Biochemist: The binder covers a helical face and neighbouring strands of a RelE/ParE family toxin from Chitinophagaceae, part of a type II toxin-antitoxin system.

The target sequence is: MIVRWSKRAQSELQLAYDYIKLDSSQNAEKVKDKLISRTETLAAFPEIYPLDKYKINNRGRYRAFVLYHYRISYKVMKDAVLIVRLRHTSMSPLSY

The starting antibody Fv is: VH: EVQLVESGAEVKKPGSSVKVSCKASGGSISDNDFTWVRQAPGQGLEWVGGFDPEDGTANYAQKFQGRVTITADESTSTAYMELTSLTSEDTAVYYCARDPDEEEDGKVPWGQGTLVTVSS VL: DIQLTQSPSSLSASVGDRVTITCQASQDFLWSLNWYQQKPGKAPNLLIYDTKFLQTGVPSRFRGSGSGTDFTFTISSLQPEDIATYYCQQDSIYSSTFGQGTRLEIK

Predicted structure:
């Protein structure tokens, strides 16, 4: 089982990284590395985090966790975990 | 399998506009992001812009900002790209493409290309 | 917008050779680099997505790697059907950019 990032999630991570980098390049790298590293554990434990309450009609495939004030949403698939969203927890939640 | 069929070739005069259509079959236009890419004769690929169906917004390459409008009509499963104030530098084949659903293992769908020729 | 510079712009190689094409970004980005093959008169064909993942049905002789600003596309053993132009692409929902292309010919 592999971990992949959707085009949207990659773009959102890039925006978060760039935003943090305005204040601290070192912190931007640390946050980026920790977020990516945490998602890598999902290959072994894809259902470790609770169901994503913002996913419309979630039939058990979408889950989310929070790290460093970012909510990361992911989809559990047969052969992969797909990271689908990354949003700062201070932003208004958007259903999807 | 999703197939993308684009509108036919067009010949336009400088200063005019063109609107290229891209009709999806075997899926809906709102299933995935879609994008427009052009290629001038003998040149490389150039991204024009794309439409994000999740938030209903379009994003454009900086060089086209203000001249291009990308829209979608879900009732007909058709995407559109309109480019205004045409010059001869806009002569190119215009492709539409959609990213596959993350659950698809098939070929990434691209349209056949629409040749737009801008000449006097 | 990010600029992508491919090297070389063109090359000739023999069947069975290892071919390497590089793509350098003007800005650091995390990933989302794709590789396309385009044959004359055809739409581009996705080979590699997100730097290193082969699209379904793509032969294993094609490989991608890299990070930061430096990315590499490799054909381990060139075949006659690999004559094409190859493009790298940075892709996001907000913007996208293609490299200028690398024309590959067989001697």
């Amino acid at each position: 089982m592999i971990v992949r990032w959707s085009k949207r999630a990659q773009s959102e991570l890039q925006l978060a990284y760039d935003y943090i980098k305005l204040d601290s390049s070192q912190n931007a790298e640390k946050v980026k590395d920790k977020l990516i590293s945490r998602t890598e554990t999902l290959a072994a434990f894809p259902e470790i985090y609770p169901l994503d309450k913002y996913k419309i009609n979630n039939r058990g495939r979408y889950r989310a966790f929070v790290l460093y004030h970012y909510r990361i949403s992911y989809k559990v698939m047969k052969d992969a975990v797909l990271i689908v969203r990354l949003r700062h927890t201070s932003m208004s939640p958007l259903s999807y | 399998e999703v197939q993308l069929v684009e509108s036919g070739a067009e010949v336009k005069k400088p200063g005019s506009s063109v609107k290229v259509s891209c009709k999806a079959s075997g899926g809906s236009i709102s299933d995935n992001d879609f994008t427009w890419v052009r290629q001038a004769p003998g040149q490389g690929l150039e991204w024009v812009g794309g439409f994000d169906p999740e938030d209903g917004t379009a994003n454009y390459a900086q060089k086209f900002q203000g001249r291009v409008t990308i829209t979608a009509d879900e009732s007909t499963s058709t995407a559109y790209m309109e480019l205004t104030s045409l010059t001869s530098e806009d002569t190119a084949v215009y492709y539409c493409a959609r990213d596959p659903d993350e659950e698809e293992d098939g070929k990434v769908p691209w349209g056949q290309g629409t040749l737009v020729t801008v000449s006097s | 917008d990010i600029q992508l510079t491919q090297s070389p712009s063109s090359l000739s190689a023999s069947v069975g050779d290892r071919v390497t094409i590089t793509c350098q970004a003007s800005q650091d980005f995390l990933w989302s680099l794709n590789w396309y093959q385009q044959k004359p008169g055809k739409a581009p064909n996705l080979l590699i997505y997100d730097t290193k993942f082969l699209q379904t049905g793509v032969p294993s002789r094609f490989r991608g790697s890299g990070s930061g600003t430096d990315f590499t596309f490799t054909i381990s053993s060139l075949q006659p059907e690999d004559i094409a132009t190859y493009y790298c692409q940075q892709d996001s929902i907000y913007s996208s950019t293609f490299g200028q292309g690398t024309r590959l010919e067989i001697k």

What is that surface like?

Structural biologist: It mixes basic side chains, such as K7, R8 and K75, with hydrophobic ones, such as W5, L13 and I36. Antibody positions carry a VH or VL label and are numbered sequentially along each chain; all others are the target's. Every structure and change in binding here comes from a prediction, not a lab measurement.

Biochemist: The first candidate combines VH S30T and D33I. What happens?

Structural biologist: Both lie in CDR-H1, where S30 has no steady target contact and D33 only grazes K7. Computed binding goes up from the start, making this the running best. VH T30 stays clear of the target, VH I33 brushes K7 and R8, and VL L30 gains packing on Y17. These contacts explain little, and neither mutation can be credited alone.

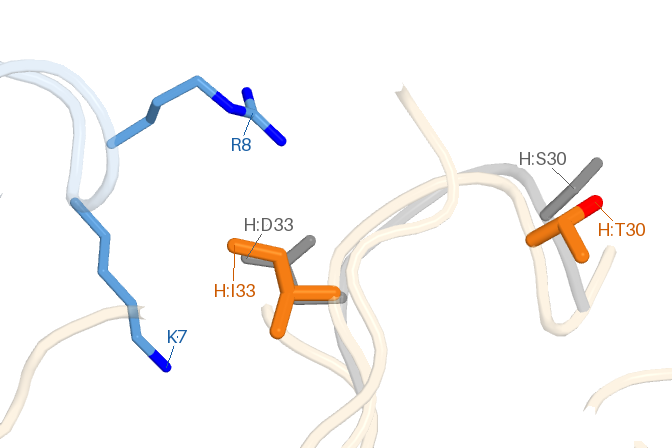
VH D33I and S30T near target K7 and R8, with old side chains gray, new ones orange and target residues blue. In every panel, a dashed line is a polar contact in that particular model; the discussion ignores those that don't recur across predictions.

Biochemist: What about VL W31F?

Structural biologist: This CDR-L1 tryptophan rests on W5, Q10 and L13. Predicted affinity is about the same, so the tryptophan stays. Phenylalanine reaches the same residues, suggesting that a smaller ring can cover this patch.

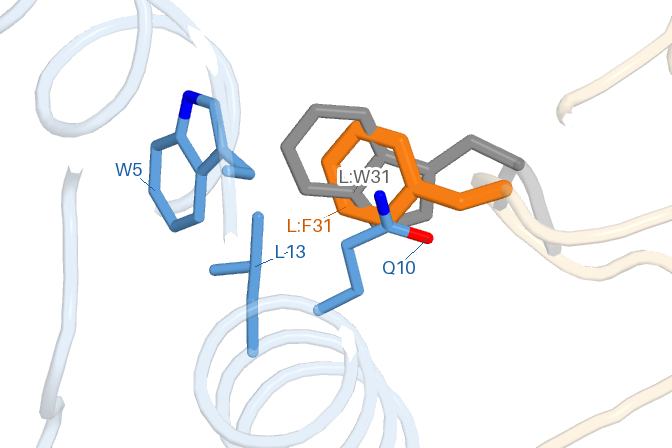
VL W31F with target W5, Q10 and L13.

Biochemist: And VH E102P, in CDR-H3?

Structural biologist: The glutamate makes a backbone hydrogen bond to R4 and lies against L82. The predicted effect is neutral, and the mutation is not kept. Proline loses the bond but still meets L82, while VH E103 gains packing on K75, which may compensate.

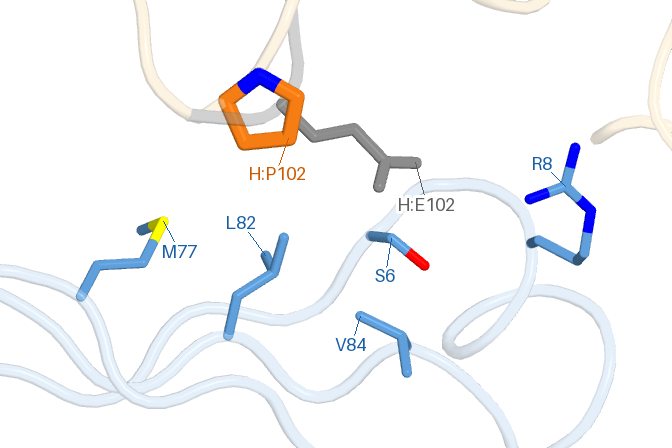
VH E102P with target S6, R8, M77, L82 and V84.

Biochemist: What does VL D50G do?

Structural biologist: It removes a CDR-L2 aspartate that hydrogen-bonds to Q10. The calculation disfavors it. Glycine hardly reaches Q10, and VH E102 leaves R4 and L82 for K75, while VL Y49 engages R4. That rearrangement apparently fails to replace the lost bond.

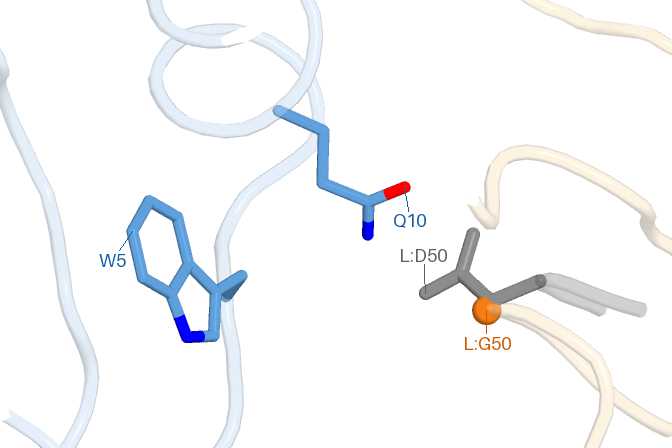
VL D50G with target W5 and Q10.

Biochemist: Suppose VL D50S comes together with S92E.

Structural biologist: VL D50 has that bond to Q10, and S92, in CDR-L3, skims K7 and S11. Predicted affinity is much lower. The model cannot place this antibody reliably, so there are no new contacts to interpret. Losing the aspartate may contribute, as with glycine, but the mutations cannot be separated.

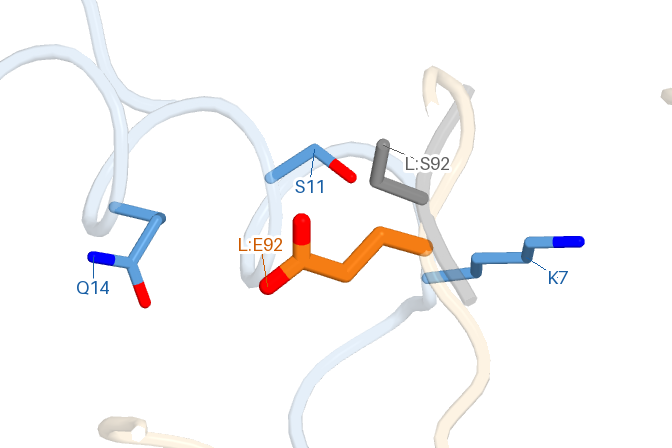
VL S92E with target K7, S11 and Q14.

Biochemist: How does VL F29I fare?

Structural biologist: This CDR-L1 phenylalanine makes only glancing contact with Q14. The predicted effect is positive, and the candidate becomes the running best. Isoleucine is just as peripheral, but VL D28 gives up a salt bridge to K21, hydrogen-bonds to Y17 and replaces VL L30 as the backbone partner of Q14. The gain may come from reseating the loop, although VL D28 also ends up near the acidic E29.

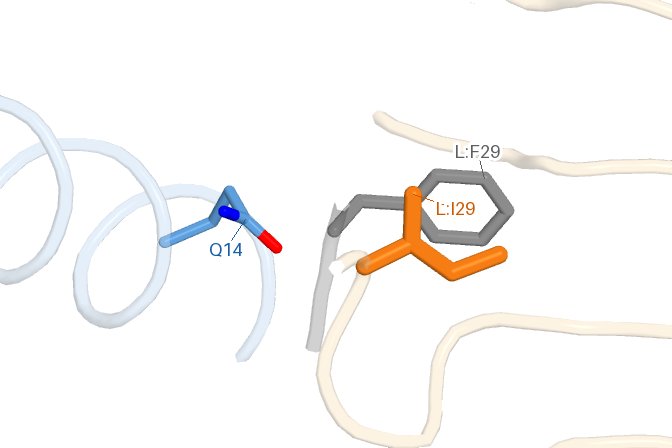
VL F29I with target Q14.

Biochemist: What about VH P100R?

Structural biologist: That CDR-H3 proline has no lasting contact with the target. Computed binding goes up, so the arginine joins the running best. It sits near R4, a like charge, which cannot explain the gain. However, VH E102 now hydrogen-bonds to R4 and the K7 backbone and packs on S6, while letting go of L82, and VH E103 loses a salt bridge to R61. Removing proline's backbone constraint may let the loop settle more favorably.

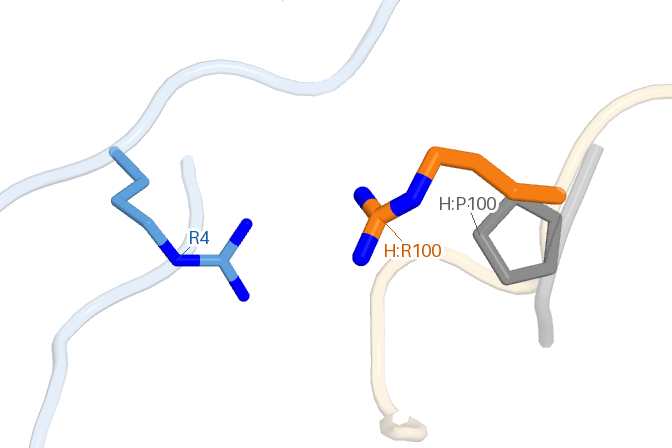
VH P100R with target R4.

Biochemist: And reversing a charge with VL D91K?

Structural biologist: The CDR-L3 aspartate lies against K7 and forms a salt bridge with it. The calculation strongly disfavors the swap. Lysine makes only a backbone hydrogen bond there, and VH D99 also loses its bridge to K7, though VL D50 gains one. A positive charge probably disrupts the acidic cluster around that target lysine.

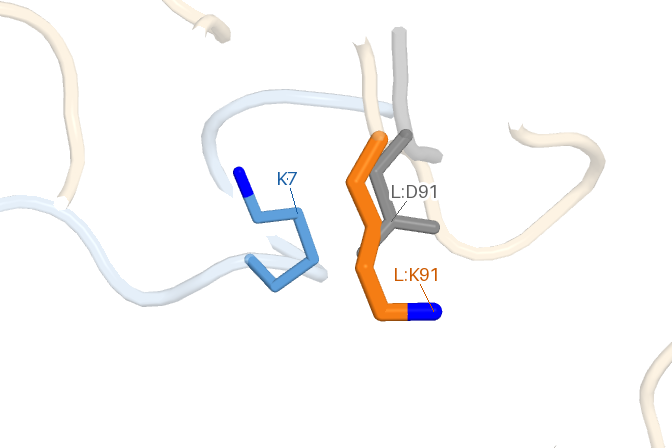
VL D91K with target K7.

Biochemist: Next door, what does VL S92N do?

Structural biologist: The serine lightly touches K7 and S11. Computed binding holds about steady, and serine is retained. Asparagine settles against S11, but this modest extra contact seems to add little.

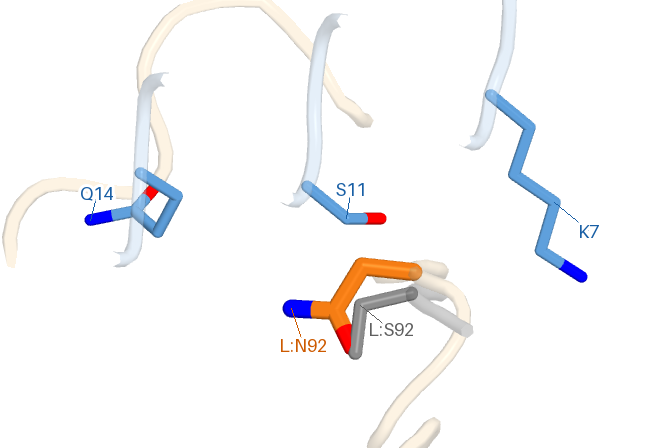
VL S92N with target K7, S11 and Q14.

Biochemist: What about VH E102S?

Structural biologist: The glutamate now packs on S6 and K7, with hydrogen bonds to R4 and the K7 backbone. Predicted affinity is lower. Serine keeps the R4 and S6 contacts but loses K7, presumably because it is too short. That reach seems to matter in the current loop, although proline was tolerated before VH P100R.

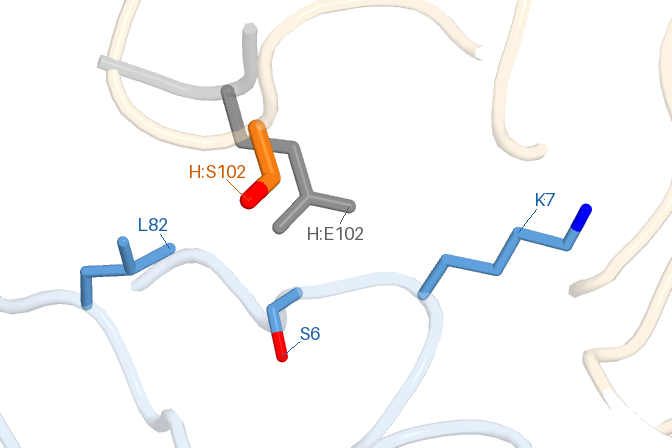
VH E102S with target S6, K7 and L82.

Biochemist: And VH E103W?

Structural biologist: This CDR-H3 glutamate rests on K75 and M77 and makes a salt bridge with K75. The predicted effect is negative. Tryptophan covers M77 and L82 but abandons K75, suggesting that the charge pair is worth more than the added hydrophobic contact.

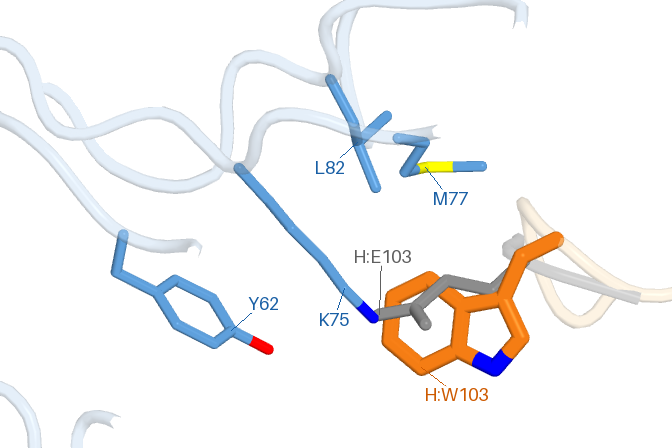
VH E103W with target Y62, K75, M77 and L82.

Biochemist: How does VL L30I compare?

Structural biologist: The CDR-L1 leucine nestles among L13, Q14, Y17 and K32. Predicted affinity is essentially unchanged, so leucine stays. Isoleucine meets the same residues, and the site appears to accept either branching pattern.

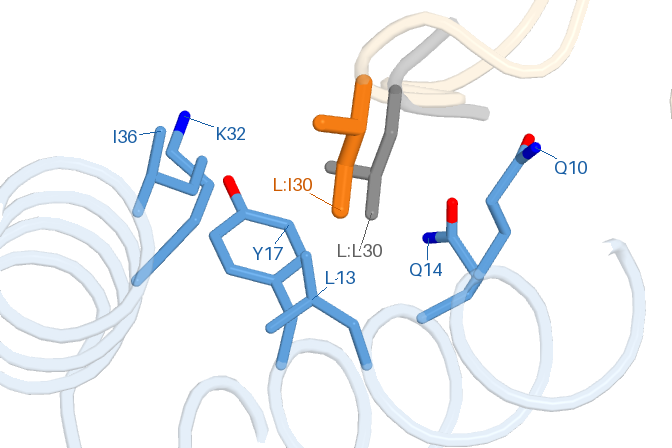
VL L30I with target Q10, L13, Q14, Y17, K32 and I36.

Biochemist: What happens with VH D52G?

Structural biologist: The aspartate, in CDR-H2, forms a salt bridge with R8. Computed binding goes down sharply. Glycine makes no steady contact, the antibody shifts on the target, and VH E54 loses its bridges to R8 and R85. The aspartate probably anchors this whole charged patch.

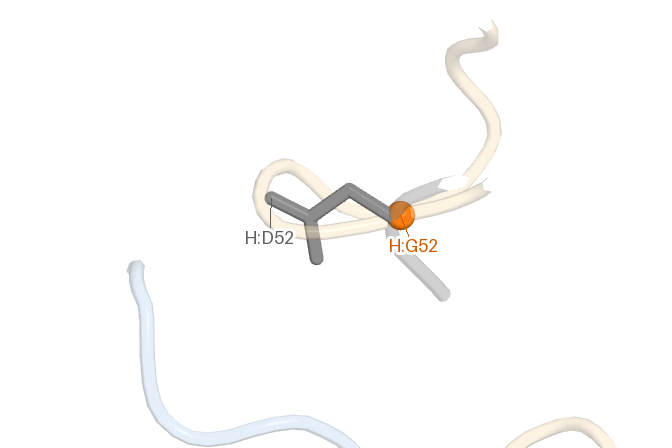
VH D52G, with the old binder laid onto the new pose and no target residue close enough to draw.

Biochemist: What if VH I33D is combined with E102P?

Structural biologist: VH I33 brushes K7 and R8, while E102 engages R4, S6 and K7. The predicted effect is strongly negative. The restored aspartate only grazes K7, proline rests on L82 instead, and VL D91 stops packing on K7. Proline was neutral earlier, but the loop has changed since, so either mutation or both could be responsible.

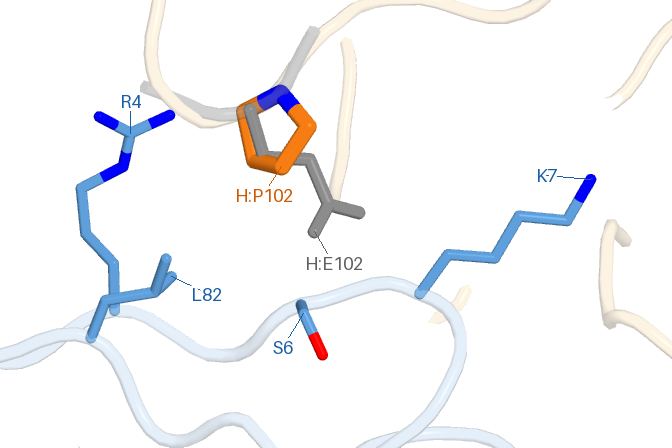
VH E102P with target R4, S6, K7 and L82.

Biochemist: And VL I93Y?

Structural biologist: This CDR-L3 isoleucine fits against K7, R8 and S11, with a backbone hydrogen bond to S11. Predicted affinity is far lower. Tyrosine keeps that bond and adds one to R8, but loses the K7 packing, while VH E54 parts from R8 and R85. The larger ring may draw R8 away from that acidic partner.

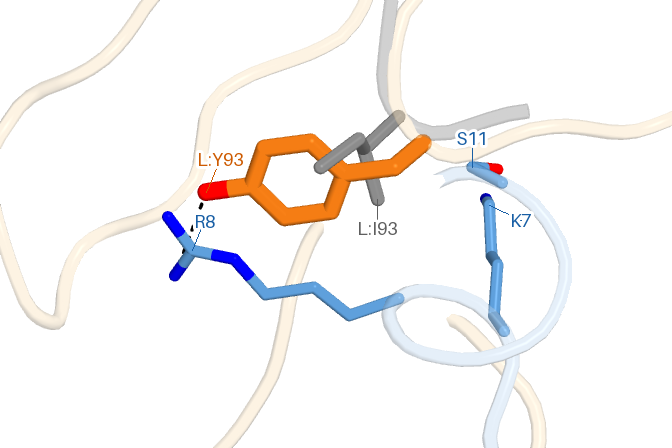
VL I93Y with target K7, R8 and S11.

Biochemist: What about VL D28Y?

Structural biologist: The CDR-L1 aspartate hydrogen-bonds to Y17 and, through backbone, to Q14, while sitting near the like charge of E29. This candidate is heavily disfavored by the calculation. Tyrosine packs on Y17 and bonds to K32, but the original hydrogen bonds disappear, as does one from VL W31 to Q10. Those bonds seem to matter more than relieving the repulsion.

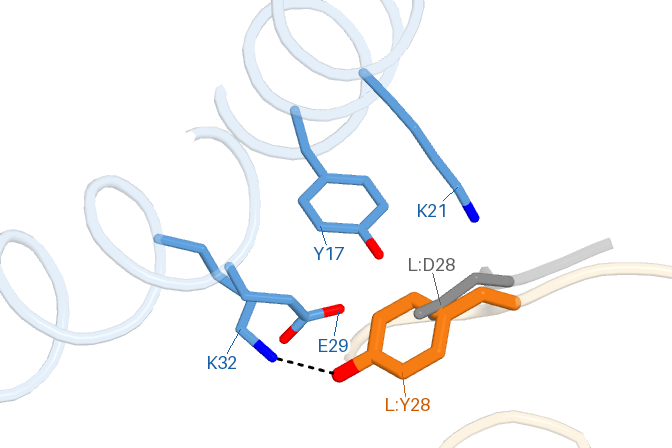
VL D28Y with target Y17, K21, E29 and K32.

Biochemist: How does VL W31F do on the current running best?

Structural biologist: Here the tryptophan contacts W5, Q10, L13 and I36 and hydrogen-bonds to Q10. The calculation favors the mutation, and it is kept. Phenylalanine retains packing on W5, Q10 and I36 but loses L13 and the bond, while VH E102 regains L82. The contacts do not clearly explain the gain. Since the same swap was neutral earlier, its value probably depends on the intervening mutations, perhaps neighbouring VL F29I.

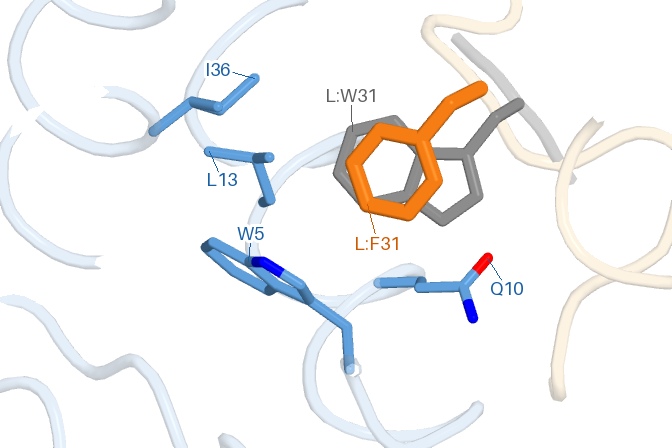
VL W31F with target W5, Q10, L13 and I36.

Biochemist: Which design is best overall?

Structural biologist: That last candidate, carrying VH S30T, D33I and P100R with VL F29I and W31F. Its predicted affinity is much higher than the start's, and its interface is modelled with confidence.

Its sequence is: VH: EVQLVESGAEVKKPGSSVKVSCKASGGSITDNIFTWVRQAPGQGLEWVGGFDPEDGTANYAQKFQGRVTITADESTSTAYMELTSLTSEDTAVYYCARDRDEEEDGKVPWGQGTLVTVSS VL: DIQLTQSPSSLSASVGDRVTITCQASQDILFSLNWYQQKPGKAPNLLIYDTKFLQTGVPSRFRGSGSGTDFTFTISSLQPEDIATYYCQQDSIYSSTFGQGTRLEIK

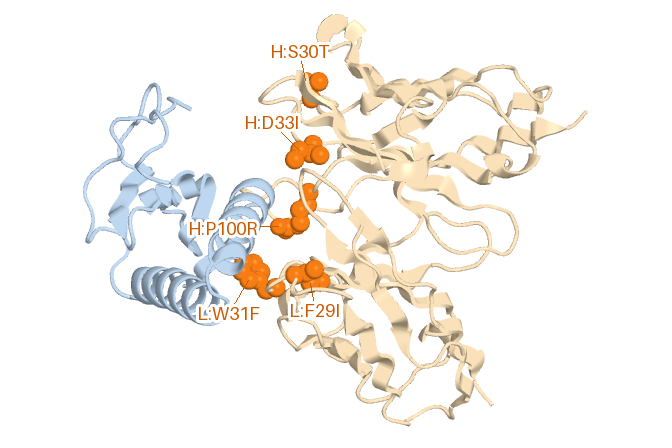
The final complex, with the target pale blue, the binder pale orange and side chains that differ from the start as orange spheres.

Biochemist: So what does this target want from a binder?

Structural biologist: The predictions favor acidic side chains facing its basic ones: VL D91 and VH D99 at K7, VH D52 and E54 at R8, and VH E103 at K75. They also favor hydrogen-bonding partners, with VH E102 reaching the K7 backbone, VL D50 meeting Q10, and VL D28 meeting Q14 and Y17.

For packing, they favor leucine or isoleucine at VL 30 against L13 and Y17, phenylalanine at VL 31 against W5 and I36, and isoleucine over tyrosine at VL 93. VL I29 and VH R100 seem to help indirectly, by positioning their loops.

They disfavor reversing the charge beside K7, cutting the acidic anchors down to glycine, and putting bulky aromatics at VL 28, VL 93 or VH 103, where the new contacts come at the expense of existing hydrogen bonds or salt bridges.